Student: The target is the divalent-cation tolerance protein CutA from Gammaproteobacteria: MSNDSPYLIVFSTCPDERVAEHVAETLIDRRQAACVNIIPKIRSIYHWKGNIERDWEVLLLIKTHKAQFQALEDTIVELHPYELPEIVAVSLETGLADYLRWIDSTLEPEE

The starting binder is a nanobody: EVQLVESGGGVVQPGGSLRLSCVASRIIDSDDNRAWYRQTPGNQRDWLATIYSDGITLYADSVKGRFTVSRDNAKNTVYLQMNSLRPEDTALYYCRDRRNRYWGQGTLVTVSS

A model of the two together, with the target as the first chain:
């Protein structure tokens, strides 16, 4: 049964750290994410346009809330250099209560 | 669809220089980033350098100080200037656009005496 948790981890892959940092900083500045972890040097293997591609990429692990997802998606599409960026999410089943409240306060509009 | 054509490869002695070109056959997006890779037989393509639409460049440690990437947007062309070439630089050199992730056909560089 679905937990109905509003908290998300969103995954997106970037071609290098410069792109990853720009996306992460913009998401934070726009209050579309509470935290972004940047994981360098991931190895990606995938089918693309008739070939198996192998790349070194950078993974963004984005802590956010369902309410922010559409704006977050729009920002990533705006900034990401790929024609088809990876933007996929999983719901957090549970977490440290104070951390989840921090996500809420960080993302809540103040004005 | 973007098609990329690399050129400028050839045979050069150690310590020599070559300039590779990568011409896009269609109007390129002004925000498109281009990257250079090379490949030796039996190995994966290795990233060498990226040039961003704003002119910022990044280099792999193996080529820093010897290779320079540049672009001429009016000619839809990206260049790779390779100096102080070594035998281990012998490879098939590829250009890739980052937006659509297309590869060019490659141009062969051979460094030997």
């Amino acid at each position: 049964m679905s937990n109905d948790s509003p908290y998300l981890i969103v995954f997106s892959t970037c071609p290098d750290e410069r792109v990853a940092e720009h996306v992460a900083e913009t998401l934070i500045d726009r209050r579309q994410a509470a935290c972004v972890n940047i994981i360098p040097k991931i190895r990606s293997i995938y089918h693309w346009k008739g070939n198996i591609e192998r790349d070194w990429e950078v993974l963004l692990l984005i802590k956010t809330h369902k309410a922010q997802f559409q704006a977050l998606e729009d920002t990533i599409v705006e900034l990401h250099p790929y024609e088809l960026p990876e933007i996929v999410a999983v719901s957090l089943e549970t977490g440290l209560a104070d951390y989840l409240r921090w996500i809420d306060s960080t993302l809540e509009p103040e004005e | 669809e973007v098609q990329l054509v690399e050129s400028g490869g050839g045979v050069v002695q150690p310590g020599g220089s070559l300039r590779l070109s990568c011409v896009a056959s269609r109007i390129i997006d002004s925000d498109d980033n281009r990257a250079w890779y090379r490949q030796t037989p039996g190995n994966q393509r290795d990233w060498l350098a990226t040039i961003y639409s704003d002119g910022i460049t990044l280099y792999a440690d193996s080529v820093k100080g010897r290779f320079t990437v540049s672009r001429d947007n009016a000619k839809n062309t990206v260049y790779l200037q390779m100096n102080s070439l070594r035998p281990e630089d012998t490879a098939l050199y590829y250009c890739r656009d980052r937006r659509n992730r297309y590869w060019g056909q490659g141009t062969l560089v051979t460094v030997s005496s």

Where do they meet?

Tutor: At a largely acidic site. Numbering sequentially along each chain, the binder's CDR2 meets target Asp16 and Arg18. CDR3 reaches target loop residues Pro15, Asp16, Lys49, Tyr82 and Glu83, and strand residues Tyr46, Trp48, Glu53 and Asp55. Every structure and binding outcome here is computed, not measured.

Student: What does p.Asn100Tyr do in CDR3?

Tutor: It is predicted to boost binding, so this variant becomes the template, the design that further changes build on. Both residues make backbone hydrogen bonds to target Trp48 and Lys49 and rest against Glu83, so the contacts don't explain the gain.

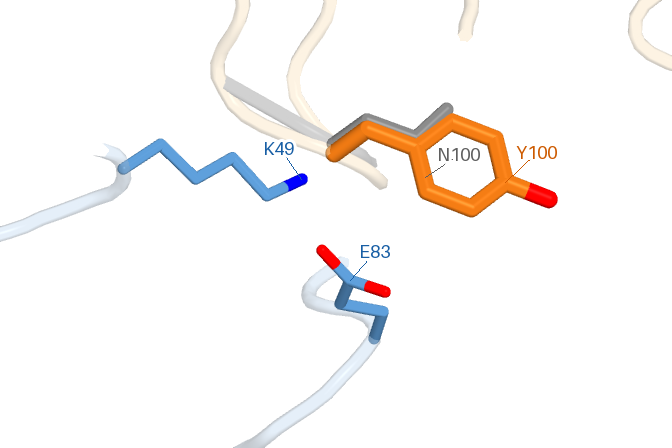
The change p.Asn100Tyr, with the old side chain gray, the new one orange, and target Lys49 and Glu83 blue. These views use one predicted model apiece and draw its polar contacts as dashes; the description keeps to bonds found in a majority of the models.

Student: And p.Tyr52Trp in CDR2?

Tutor: The modelled interface deteriorates sharply. Binder Tyr52 hydrogen-bonds to target Asp16 and lies against Arg18, whereas the variant cannot be placed reliably. Tryptophan may be too bulky or lack a suitably positioned donor.

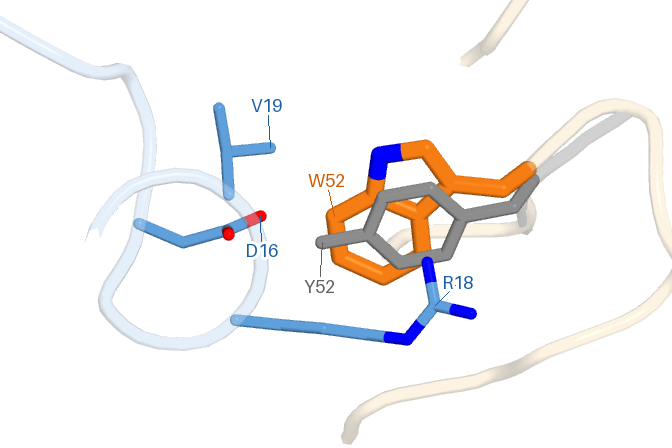
The p.Tyr52Trp variant laid onto the template's pose, near target Asp16, Arg18 and Val19.

Student: What about p.Arg98Tyr with p.Arg99Lys in CDR3?

Tutor: The pair is predicted to be helpful and joins the template. Binder Tyr98 trades arginine's salt bridge with target Asp16 for a hydrogen bond, keeps touching Pro15 and adds Pro81; aromatic rings often sit well against prolines. Binder Lys99 preserves the packing and backbone-to-backbone hydrogen bond with target Glu83.

Binder Arg101 also gains packing against target Tyr46 and a salt bridge to Glu57, while binder Tyr100 loses its bond to target Lys49. Neither change can take sole credit.

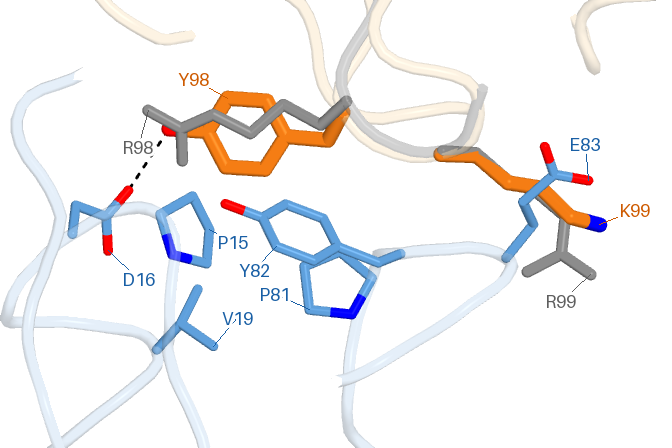
The changes p.Arg98Tyr and p.Arg99Lys among target Pro15, Asp16, Pro81 and Glu83.

Student: How do p.Tyr52Arg and p.Tyr100Phe fare together?

Tutor: They are predicted to diminish binding greatly. In the template, Tyr52 engages target Asp16 and Arg18, and Tyr100 engages target Trp48 and Glu83. The variant has no dependable placement, and by itself cannot show which change is responsible.

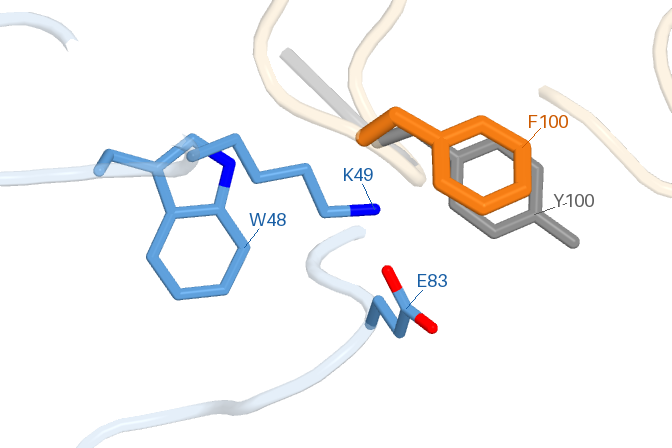
The change p.Tyr100Phe beside target Trp48, Lys49 and Glu83.

Student: What happens with p.Tyr52Ile?

Tutor: It is predicted to be very harmful, leaving the binding geometry uncertain. Isoleucine's branched side chain cannot hydrogen-bond to target Asp16 and offers Arg18 no flat ring, which may explain the loss.

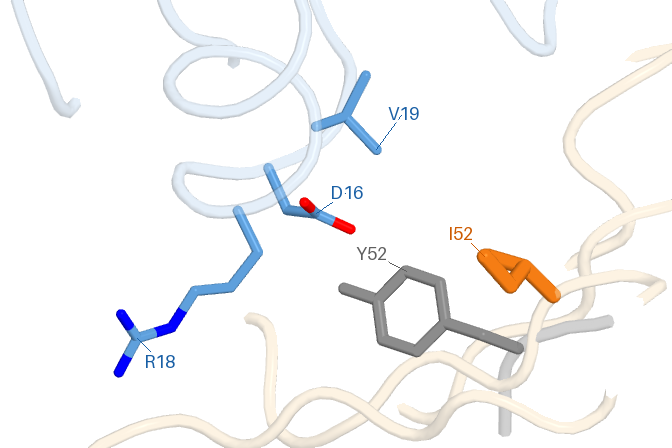
The change p.Tyr52Ile beside target Asp16, Arg18 and Val19.

Student: And p.Asp54Ser, also in CDR2?

Tutor: Predicted binding diminishes steeply. Binder Asp54 forms a salt bridge with Arg18 on a target helix, and with serine no convincing complex emerges. A neutral hydroxyl probably cannot replace the negative charge.

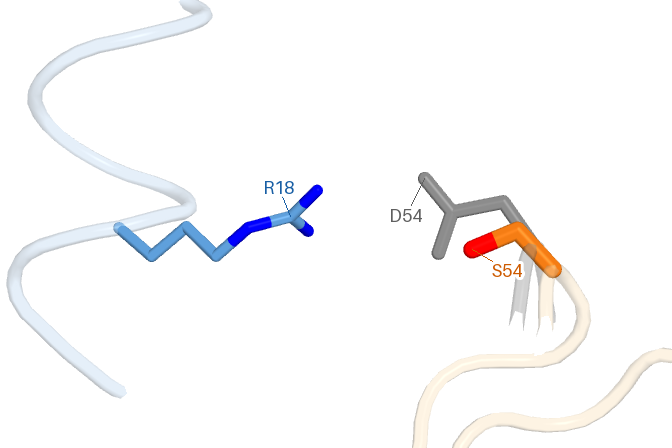
The p.Asp54Ser variant overlaid on the template's pose, with target Arg18.

Student: What does p.Lys99Ala do?

Tutor: The modelled interface deteriorates. Alanine keeps the backbone bond to target Glu83 but loses lysine's packing there, suggesting that the long, positive side chain contributes too. A new contact between binder Gln44 and target Trp56 does not make up for it.

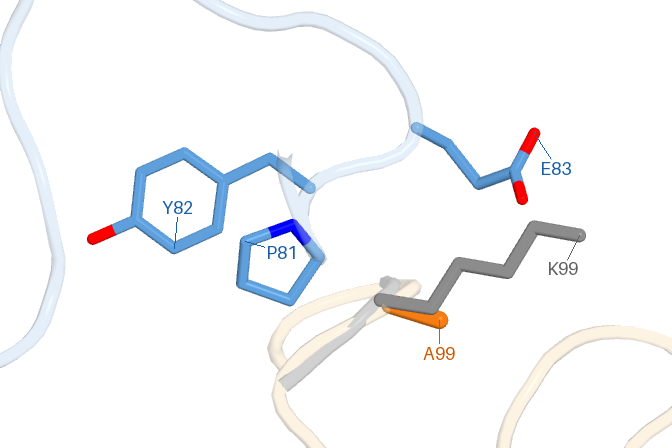
The change p.Lys99Ala beside target Pro81, Tyr82 and Glu83.

Student: How about p.Tyr98Leu?

Tutor: That is predicted to be harmful. Leucine still touches target Pro15 but gives up Pro81 and the hydrogen bond to Asp16. Binder Tyr52, Leu58 and Arg96 gain contacts with target Val19, Arg18 and Tyr46, respectively, yet tyrosine's reach and hydroxyl seem to matter more.

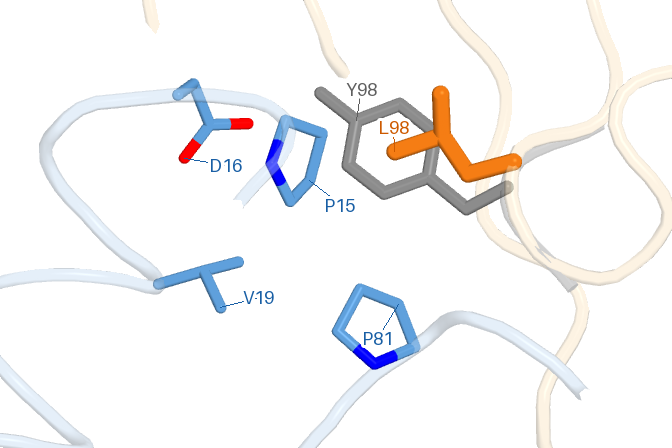
The change p.Tyr98Leu among target Pro15, Asp16, Val19 and Pro81.

Student: And p.Tyr52Ile combined with p.Lys99Tyr?

Tutor: The modelled interface deteriorates severely. No trustworthy arrangement shows what becomes of the contacts with target Asp16, Arg18 and Glu83. Since p.Tyr52Ile does similar damage alone, the effect of p.Lys99Tyr remains unknown.

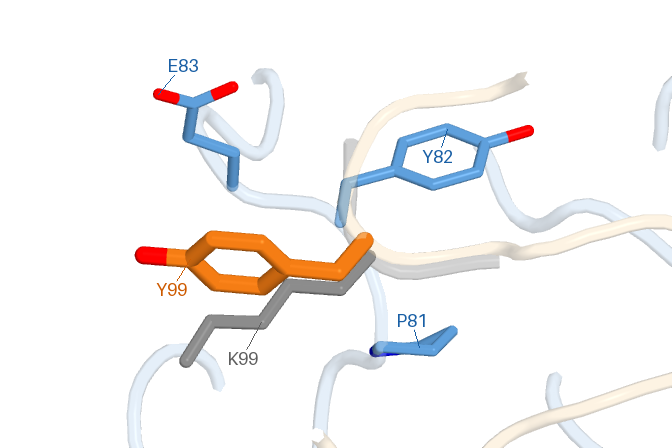
The change p.Lys99Tyr beside target Pro81, Tyr82 and Glu83.

Student: What about p.Tyr52Phe with p.Tyr100His?

Tutor: Together they are predicted to diminish binding greatly, and the binder's placement becomes unclear. Phenylalanine lacks the hydroxyl for bonding to target Asp16, a plausible cause, but histidine replacing the tyrosine against target Glu83 could also contribute.

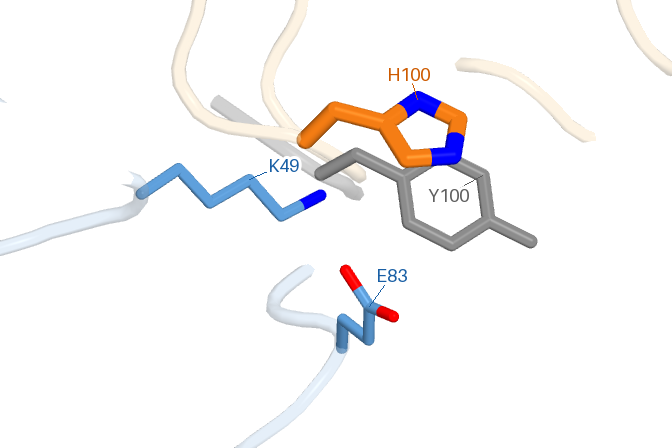
The change p.Tyr100His near target Lys49 and Glu83.

Student: What comes of p.Tyr102Gln in CDR3?

Tutor: It is predicted to be harmless, but with no clear gain the template keeps Tyr102. That ring leans on target Lys49, which glutamine only grazes, while binder Tyr100 regains its backbone bond to that lysine. The ring appears dispensable.

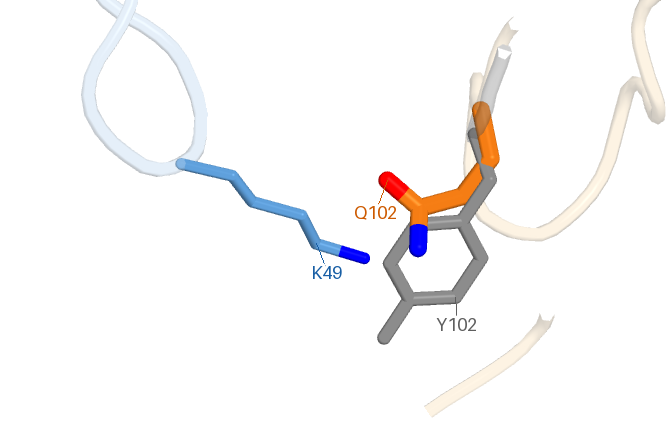
The change p.Tyr102Gln next to target Lys49.

Student: And p.Arg96Leu, in the same loop?

Tutor: This one is predicted to be very harmful. Binder Arg96 makes a salt bridge with target Asp55, and the variant finds no reliable fit. A hydrophobic side chain probably suits this acidic patch poorly.

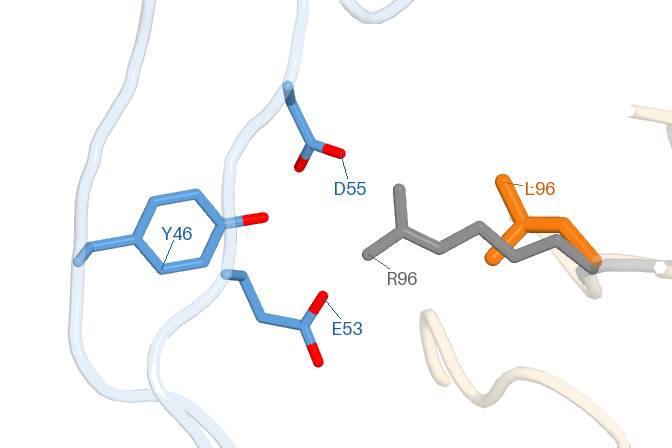
The p.Arg96Leu variant laid onto the template's pose, near target Tyr46, Glu53 and Asp55.

Student: What does p.Tyr52Arg do alone?

Tutor: Predicted binding diminishes sharply, with no credible complex. Arginine could in principle pair with target Asp16, but it would put positive charge beside target Arg18, where the tyrosine ring rests. This change could suffice to explain the result of its pairing with p.Tyr100Phe.

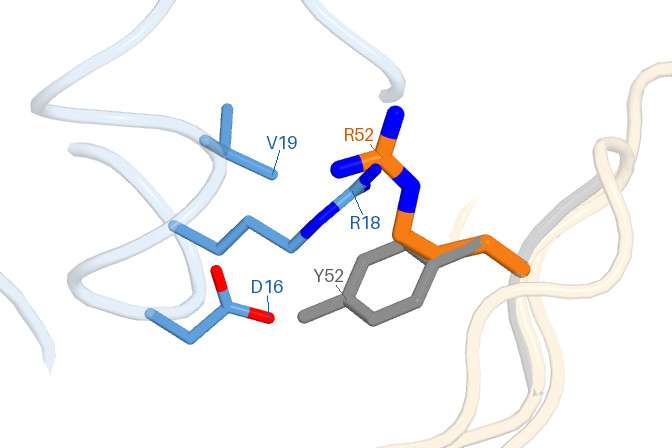
The p.Tyr52Arg variant overlaid on the template's pose, with target Asp16, Arg18 and Val19.

Student: How does p.Asp54Arg fare?

Tutor: The modelled interface deteriorates badly. The salt bridge to target Arg18 disappears, and the new arginine holds no lasting contact. Like charges may repel, though the serine variant suggests that losing the acid is enough.

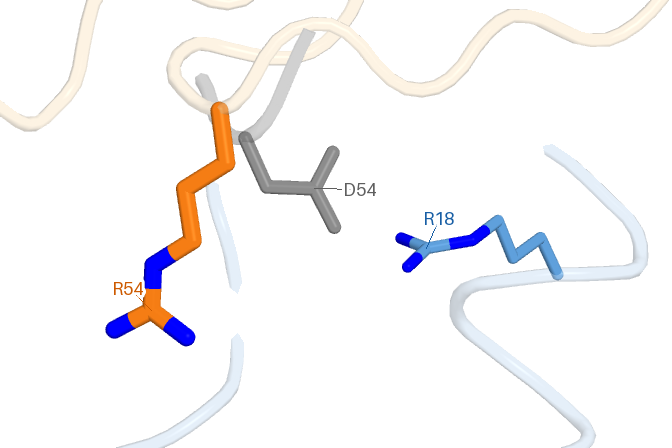
The change p.Asp54Arg near target Arg18.

Student: And p.Arg96Ser?

Tutor: It is predicted to diminish binding greatly, leaving the binder's position unresolved. Serine is polar but, like leucine, cannot form the salt bridge to target Asp55, so charge and reach are the likely requirements.

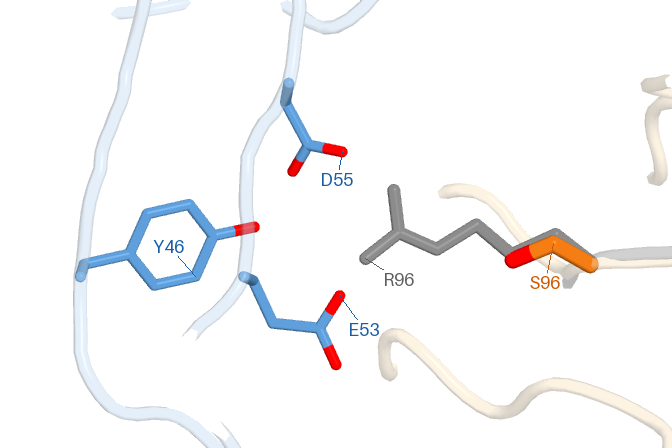
The p.Arg96Ser variant laid onto the template's pose, near target Tyr46, Glu53 and Asp55.

Student: What about p.Leu58Asn in CDR2?

Tutor: The modelled interface improves, and this variant becomes the template. Neither residue touches the target consistently, and binder Arg101 loses its salt bridge to target Glu57, so the contacts leave the gain unexplained.

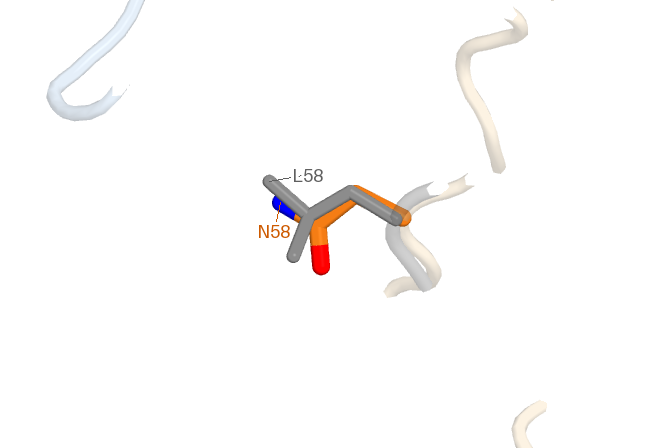
The change p.Leu58Asn, with no target residue close enough to draw.

Student: Which design is best overall?

Tutor: The one carrying p.Leu58Asn, p.Arg98Tyr, p.Arg99Lys and p.Asn100Tyr. Its interface is confidently modelled, and it is predicted to bind far better than the start: EVQLVESGGGVVQPGGSLRLSCVASRIIDSDDNRAWYRQTPGNQRDWLATIYSDGITNYADSVKGRFTVSRDNAKNTVYLQMNSLRPEDTALYYCRDYKYRYWGQGTLVTVSS

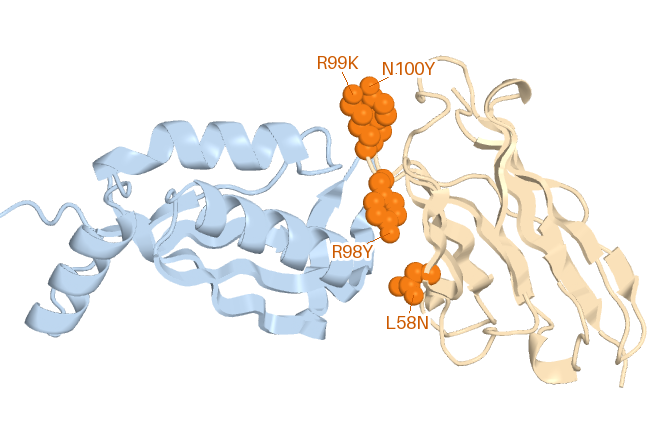
The final complex, with the target pale blue, the binder pale orange and the changed side chains as orange spheres.

Student: So what does this target want from a binder?

Tutor: The predictions favor complementary charges: binder Asp54 against target Arg18, and binder Arg96 against target Glu53 and Asp55. They also favor tyrosines at binder positions 52 and 98, both hydrogen-bonding to target Asp16, with the first resting on Arg18 and the second on Pro15 and Pro81. Beside target Glu83, lysine does better than alanine at binder position 99, and tyrosine better than asparagine at 100. Asparagine is preferred to leucine at 58, while 102 tolerates glutamine.

Binder Arg101 lies against target Tyr46, Trp48 and Tyr82, and binder Gln44, Ile56 and Trp103 add contacts, though no variant tests these four. Above all, the predictions argue against replacing Tyr52 or removing the charges at 54 and 96, and less strongly against trimming the side chains at 98 and 99.